Antibody Fv design against a HicA family toxin

The target was a type II toxin-antitoxin system HicA family toxin from Ignavibacteriota.

Target sequence: MSHRLSNVSLQVLRKYLQQCGCEYQRAKGGHEKWVKDGFTRPIVLQSHIDPVPERIVKQCLSLLGVSRKEFERALEEL

Starting Fv, with heavy (HC) and light (LC) chains each numbered sequentially: VH: QVQLVQSGGGVVQPRRSLRLSCAASGFKFSHKYMHWVRQAPGKGLEWVAVISDDGSSTYYADSVKGRFTVSRDNSKNTLYLQMNSLRAEDTSVYYCARQWVDVDSGRKVSIFLDTWGQGTLVTVSS VL: QPVLTQPPSASGSPGQRVTISCSGSSSNIGSNSVNWYQQLPGTAPKLLIYSNNKRPSGVPDRFSGSKSGTSASLAISGLQSEDEAVYYCAALDSSLNDRIVFGGGTKLTVL

Structure prediction before any mutation:
Amino acid sequence: MSHRLSNVSLQVLRKYLQQCGCEYQRAKGGHEKWVKDGFTRPIVLQSHIDPVPERIVKQCLSLLGVSRKEFERALEEL
Amino acid sequence: QVQLVQSGGGVVQPRRSLRLSCAASGFKFSHKYMHWVRQAPGKGLEWVAVISDDGSSTYYADSVKGRFTVSRDNSKNTLYLQMNSLRAEDTSVYYCARQWVDVDSGRKVSIFLDTWGQGTLVTVSS
Amino acid sequence: QPVLTQPPSASGSPGQRVTISCSGSSSNIGSNSVNWYQQLPGTAPKLLIYSNNKRPSGVPDRFSGSKSGTSASLAISGLQSEDEAVYYCAALDSSLNDRIVFGGGTKLTVL
């Protein structure tokens, strides 16, 4: 019950994105991109910001089509 | 089952051109960054170029910048290296290699070359 | 000219332990993971160690890697004749837009 969208670590989010079938891409300026077939735009993370801002986590879930409940359950297994 | 099979090498005169090919199988080629690495006879490995998964970004070693062009055709699962204005010092075995990412390696992701082609010899000789 | 520094050669007798050093800087080994490649005579390089100390499937556990500061080390225990190869260290270099840099290679001879 300690998992909240405002406290998701960068490493945990990366693992989740990879499990969902997203692929890592390098980007300039300390950024990284995560892409998947069907995304309207890439997920962009700043590789030096940890934990991930809540708005970015919400964007990831929206693009993936994953509910907050599904995500919180998945985090308990990471 | 993951394979990179290379072709297109040979002997060419200086200032001529040559195109190398690297055919990929056993993985989602269109999802992976790809690299070229070369090795002059009796020498060590030298990184040459990288291309992003969709081909939109490319980077080159200073020694080849402006002369070499890396490209890909994702519909054919094939990576290319166009080598123009060839010089004697370009004589090398050229390897294509697939980039892999380890996300479980600490604060930064870890990037390495997990699969290599068999190599293609290019000899630039007058 | 290689960015990372390795001894040009190393040797050991069968069954012994040998180490191969790799020295870099804060922009490569100090900031990024180290990988090791094995090149057997007449063949392409093969990934041996990634992410400093991890082994791909099929690489025996007698190969191990470590990193401290701006230096890395490959250790081979229980040395066997088939370990005779050239070993390269590699890392991304942040000062070079994260391009891959290699060591000059260490030729390992099994006596």

Every structure and binding outcome described here was computed, not measured.

Step 1 paired HC Y33→F with HC V101→D, and predicted binding went down against the starting design, which remained the incumbent. HC Y33 in CDR-H1 had rested on target Q25 and hydrogen bonded to the backbone of target R26, while HC V101 in CDR-H3 had packed against target Y24. The variant could not be placed reliably. Losing the hydroxyl or putting a charge against an aromatic ring could have been responsible.

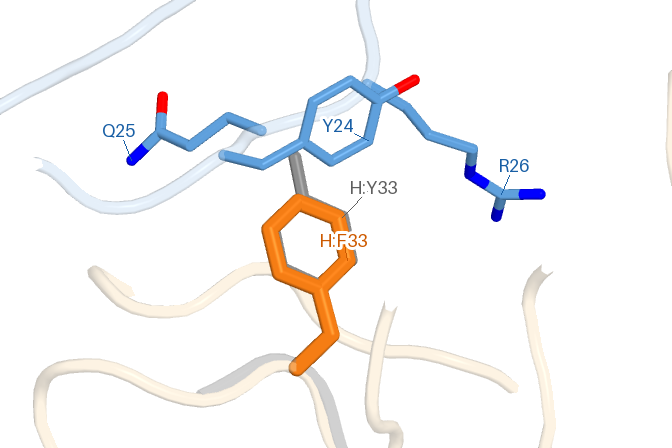
HC Y33→F near target Y24, Q25 and R26, with the variant laid onto the earlier pose, the old side chain in gray, the new in orange and target residues in blue. Here and below, any dashes link polar atoms that lie close in one sampled model; the description keeps to bonds found in a majority of the models.

In step 2, applying HC G106→L was predicted to lower binding, and the incumbent stayed. This CDR-H3 glycine had only grazed Q11 and R14 on a target helix, yet leucine left no dependable pose. The loop may have needed glycine's backbone freedom or its lack of a side chain.

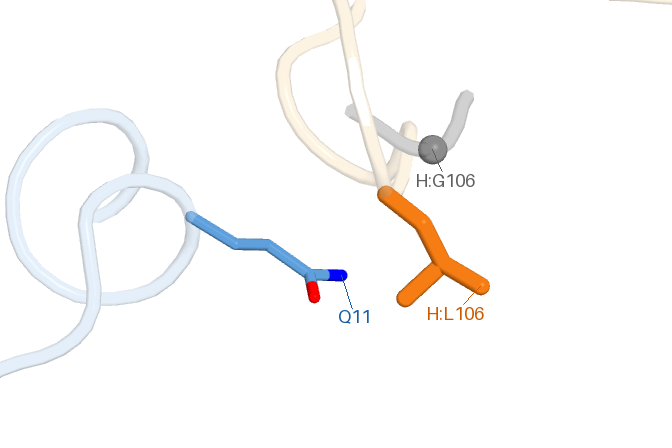
HC G106→L beside target Q11.

The HC Y59→F variant of step 3 was expected to bind about as well as the incumbent and did not replace it. Neither ring made steady contact with the target from this CDR-H2 position, so the hydroxyl appeared dispensable.

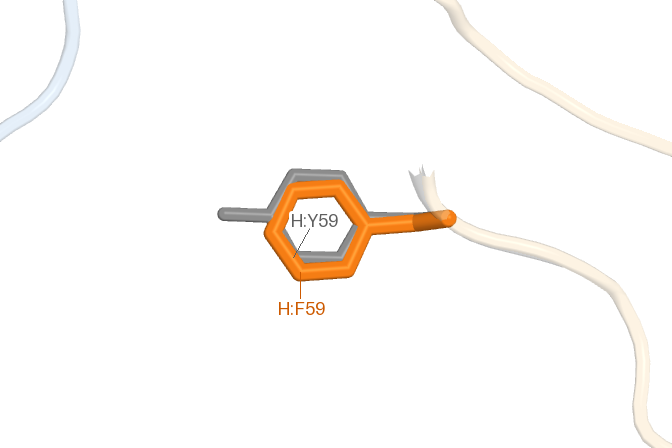
HC Y59→F, with the old binder laid onto the new pose and no target residue near enough to draw.

In step 4, HC G106→S with HC I111→L probably impaired recognition, according to the model, and both were dropped. HC I111 in CDR-H3 had lain at the edge of target Y24 and R26. The variant had no trustworthy pose. Leucine kept the hydrophobic character but changed the branching, and its effect could not be separated from another loss of the glycine.

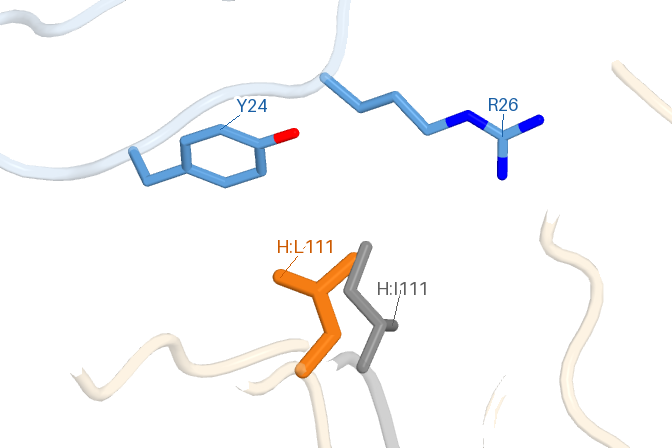
HC I111→L near target Y24 and R26.

Step 5 made HC Q99→E, and computed binding went up, so the variant became the incumbent. The glutamine at the base of CDR-H3 had made no steady target contact, whereas glutamate formed a salt bridge with target R26. Adding a negative charge with almost no change in shape plausibly suited this arginine. HC H31 also gained a hydrogen bond to target E23, and HC Y33 began to pack on target R26.

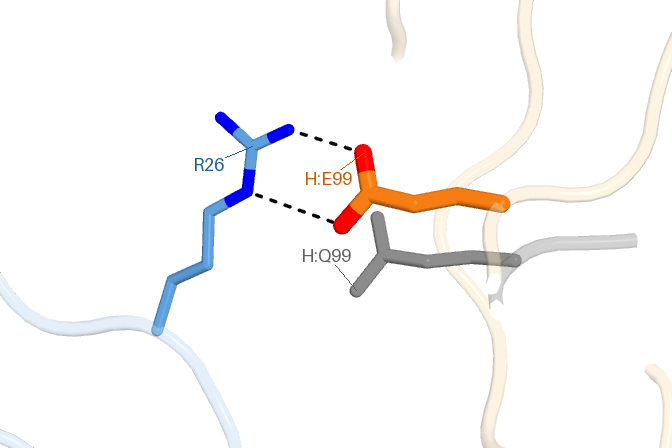
HC Q99→E beside target R26.

In step 6, applying HC V103→S and HC I111→S was predicted to reduce binding sharply, and the incumbent stood. In CDR-H3, HC V103 had packed on target Y24 and W34, and HC I111 on target R26. No reliable complex emerged. Small polar serines probably could not replace the nonpolar surface that had covered these strand residues, though the share of each was unknown.

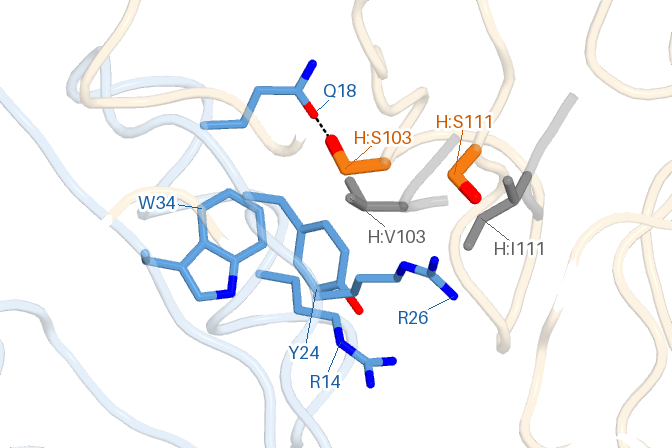
HC V103→S and HC I111→S with target R14, Q18, Y24, R26 and W34.

The step 7 variant, HC D104→E with HC R107→G, was expected to bind far less tightly than the incumbent and was discarded. HC D104 in CDR-H3 had only brushed target Q11 and K15. HC R107 had made a backbone hydrogen bond to target R14 and a salt bridge with target D50. The variant's pose was uncertain. Glycine removed a charge and may have loosened the loop, but the longer acid could also have contributed.

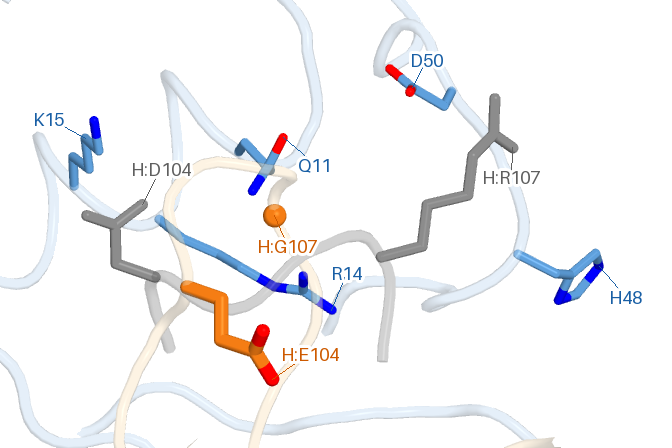
HC R107→G and HC D104→E near target Q11, R14, K15, H48 and D50, with the variant laid onto the earlier pose.

Step 8 tested HC G106→S alone, which the model suggested would severely impair recognition, so the incumbent was kept. The glycine's marginal contacts with target Q11 and R14 did not explain the loss of a credible pose. Since small, polar serine and bulky leucine both fared poorly, the loop probably depended on a conformation or tight fit that only glycine allowed.

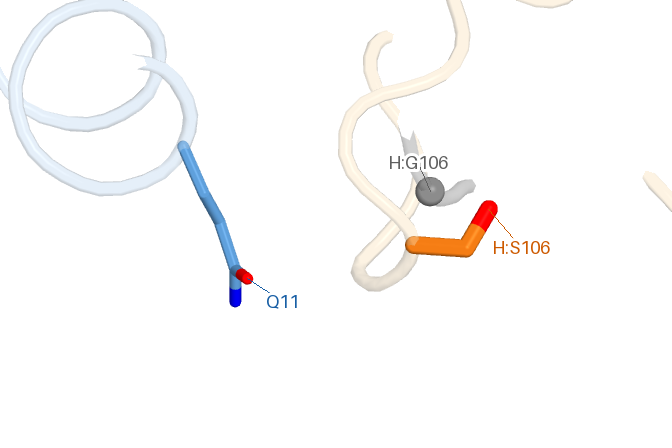
HC G106→S beside target Q11.

Step 9 made HC R107→K, and predicted binding stayed flat, leaving the incumbent in place. Lysine kept the backbone hydrogen bond to target R14 but lost the salt bridge with target D50. That bridge therefore seemed to add little, which weakened it as an explanation for step 7.

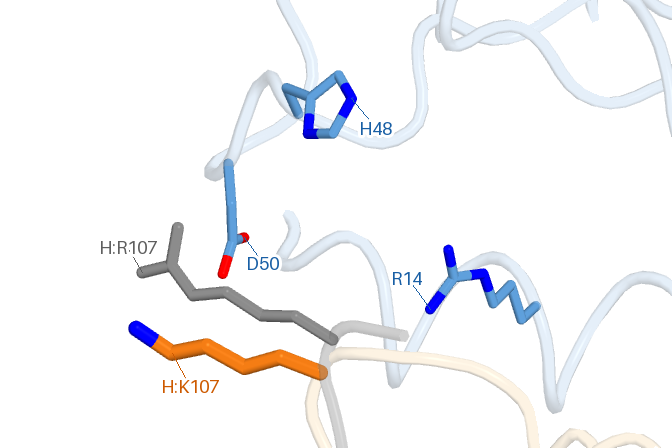
HC R107→K with target R14, H48 and D50.

In step 10, applying HC Y59→D and HC G106→L was predicted to cut binding steeply, and neither was retained. HC Y59 had lightly touched target K28, and HC G106 target Q11 and R14. An acid near a lysine might have helped, but no dependable pose was available to show it. The leucine had already been harmful alone, so little could be concluded about the aspartate.

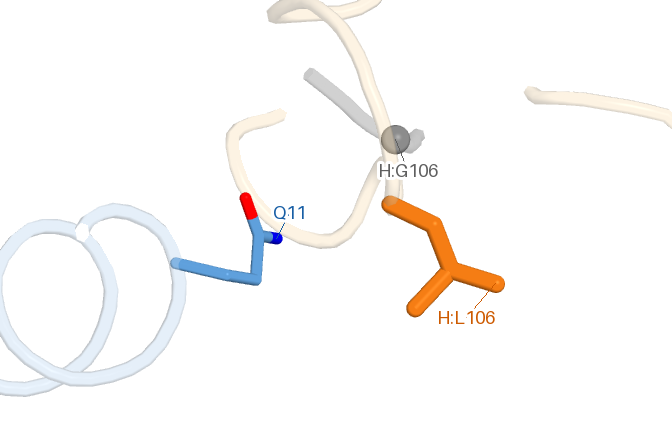
HC G106→L near target Q11.

The step 11 variant, HC S30→Y with HC W100→Y, was expected to bind more tightly and became the incumbent. The CDR-H1 serine had made no steady contact, but tyrosine reached D37 in a target loop, packing against it and forming a hydrogen bond. Neighboring HC H31 gained packing on target V35 and K36. Neither residue at HC position 100 in CDR-H3 steadily touched the target. The contacts pointed to HC Y30, although an indirect effect of HC Y100 could not be excluded.

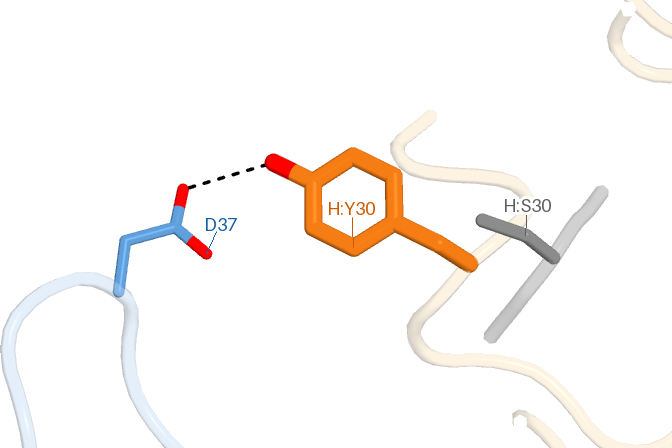
HC S30→Y beside target D37.

In step 12, HC Y30→M with HC Y33→R probably weakened recognition, by the model's estimate, and the incumbent remained. Methionine lost the hydrogen bond to target D37 and scarcely reached it. Arginine still packed on target R26, but gave up the hydrogen bond to its backbone and brought like charges together. Either the lost contacts or the repulsion could have accounted for the decline.

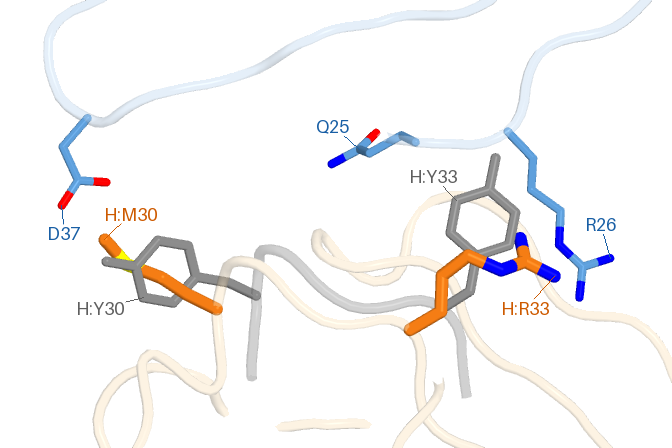
HC Y33→R and HC Y30→M with target Q25, R26 and D37.

Step 13 combined HC D53→L with HC S105→Y, and computed binding went down, so both were dropped. In CDR-H2, leucine kept the aspartate's packing on target Q25 but could not hydrogen bond to its amide. The CDR-H3 tyrosine only skimmed target Q11, as serine had. HC H31 lost its hydrogen bonds to target E23 and Q25 and its packing on target V35. These losses apparently outweighed new packing of HC D104 on target K15.

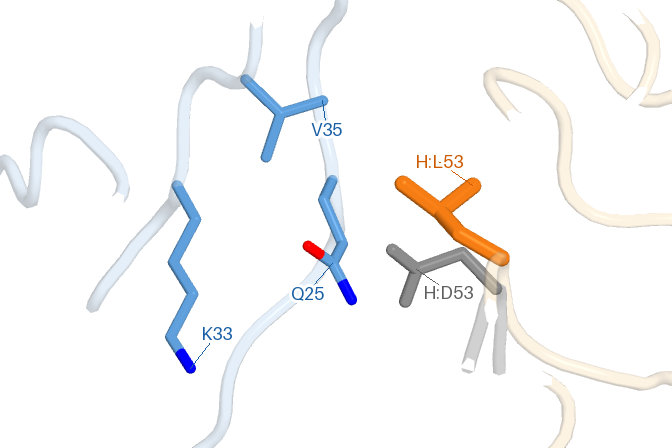
HC D53→L near target Q25, K33 and V35.

In step 14, applying HC K32→H and HC D104→Y was predicted to lower binding greatly, and the incumbent held. HC K32 in CDR-H1 had formed a salt bridge with target E23, and HC D104 another with target K15. Mostly neutral histidine and uncharged tyrosine were unlikely to replace these pairings, and the variant could not be positioned with confidence. Which substitution cost more was unresolved.

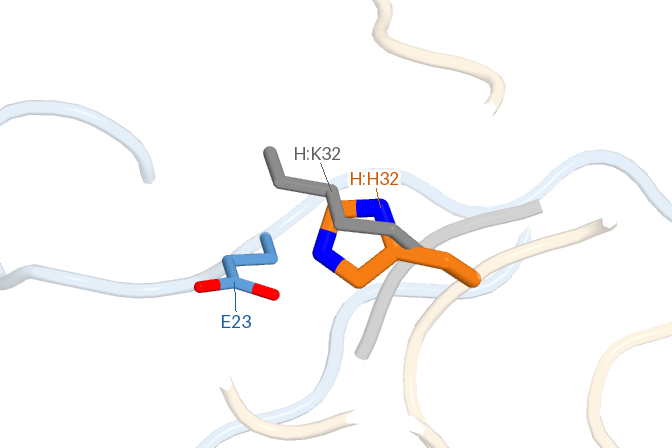
HC K32→H beside target E23.

The step 15 variant, HC Y33→F with HC D53→S, was expected to bind more tightly and took over as incumbent. Phenylalanine gave up the hydrogen bond to the target R26 backbone but packed on both target Q25 and R26. Serine packed less than aspartate while keeping the hydrogen bond to target Q25, and HC V103 lost contact with target Q18. A smaller neighbor may have let the ring settle, but neither substitution was isolated. The tyrosine hydroxyl was evidently not needed here, casting suspicion on HC V101→D in step 1, albeit in a different background.

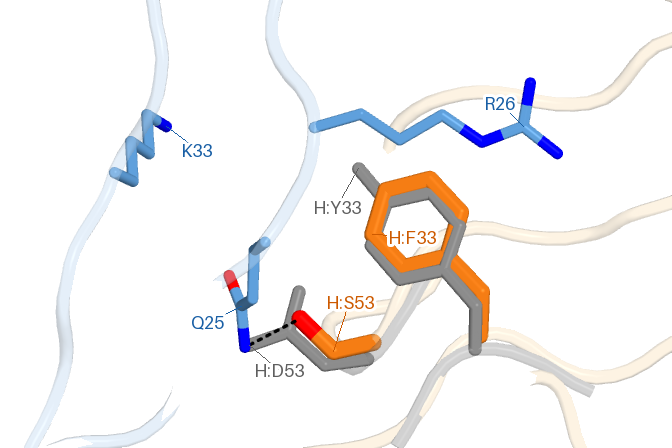
HC Y33→F and HC D53→S with target Q25, R26 and K33.

In step 16, the model indicated that HC V101→T probably left recognition intact, and the incumbent was unchanged. Threonine packed on target Y24 as valine had. The two share a branched shape and similar size, which seemed to matter more here than being strictly nonpolar.

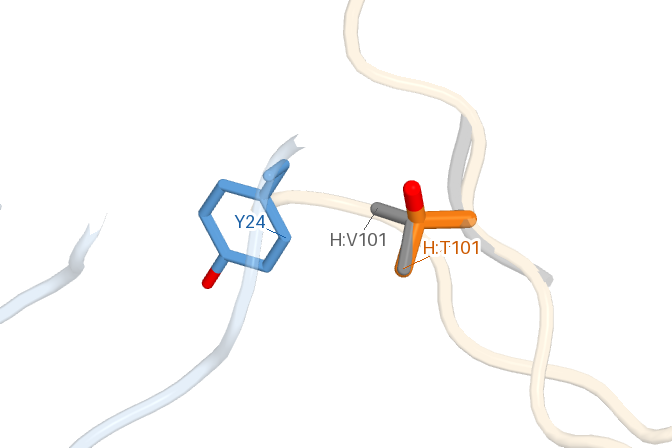
HC V101→T beside target Y24.

Step 17 introduced HC V50→W and HC S57→P in CDR-H2, with predicted binding about level, and neither was adopted. Tryptophan, despite its bulk, only grazed target R26, as valine had. Proline lost the serine's faint contact with target K28. Both positions seemed peripheral to the interface.

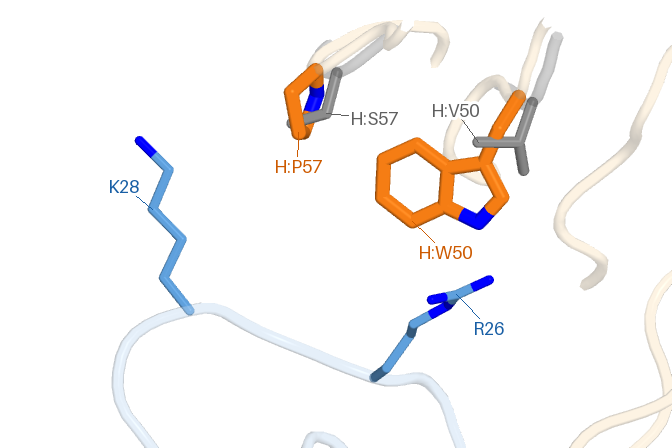
HC V50→W and HC S57→P near target R26 and K28.

In step 18, applying HC H31→R and HC V109→N was predicted to reduce binding sharply, and the incumbent stayed. Arginine turned the histidine's hydrogen bonds with target E23 and D37 into salt bridges and kept its other contacts. Asparagine in CDR-H3 still packed on target Y24. However, HC K32 lost its salt bridge with target E23, HC Y30 its packing on target D37, and HC F33 its packing on target Q25. The long arginine may have displaced its neighbors, or the polar asparagine may have suited the ring poorly. New salt bridges did not guarantee a better prediction.

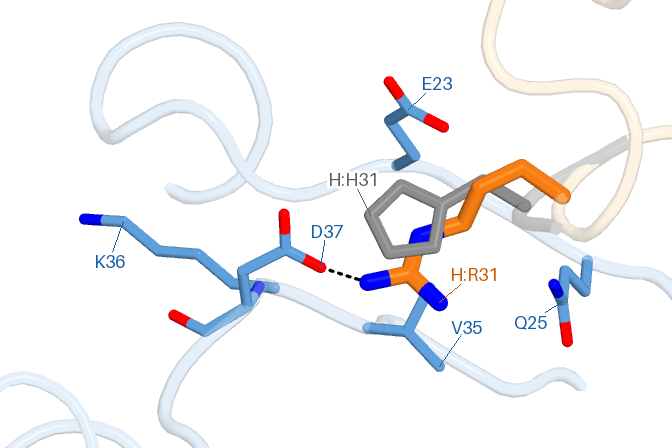
HC H31→R with target E23, Q25, V35, K36 and D37.

The best design overall came from step 15 and carried HC S30→Y, Y33→F, D53→S, Q99→E and W100→Y. It was predicted to bind far better than the start, with a confidently modelled interface.

Final Fv: VH: QVQLVQSGGGVVQPRRSLRLSCAASGFKFYHKFMHWVRQAPGKGLEWVAVISSDGSSTYYADSVKGRFTVSRDNSKNTLYLQMNSLRAEDTSVYYCAREYVDVDSGRKVSIFLDTWGQGTLVTVSS VL: QPVLTQPPSASGSPGQRVTISCSGSSSNIGSNSVNWYQQLPGTAPKLLIYSNNKRPSGVPDRFSGSKSGTSASLAISGLQSEDEAVYYCAALDSSLNDRIVFGGGTKLTVL

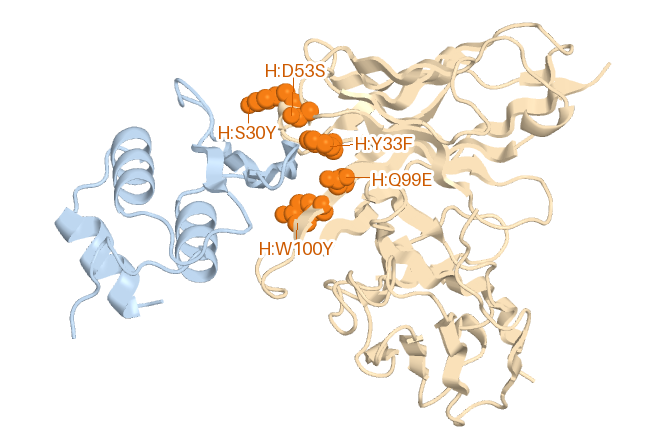
The whole final complex, with the target in pale blue, the binder in pale orange and side chains that differ from the start as orange spheres.

The predictions favored a binder centered on the target strand from E23 to R26. Target R26 suited an acid at HC 99, the only gain traced to a single substitution, with nonpolar packing from HC F33 and I111 and a backbone hydrogen bond from LC D98. Target Q25 suited a small hydrogen-bonding residue at HC 53. Target E23 and D37 were met by HC K28, Y30, H31 and K32, a mix of positive charges and hydrogen-bonding rings. Target Y24 was covered by compact, branched side chains at HC 101, 103 and 109, with threonine tolerated at 101 and HC V103 also reaching target W34. On the target helix, K15 paired with HC D104, and R14 with the backbone of HC 107, where arginine or lysine served.

The clearest thing the predictions disfavored was replacing HC G106. From paired substitutions, and so less certainly, they also argued against arginine at HC 31 or 33, leucine at HC 53, glycine at HC 107, aspartate at HC 101, removing the charges at HC 32 and 104, and polar replacements at HC 103, 109 and 111.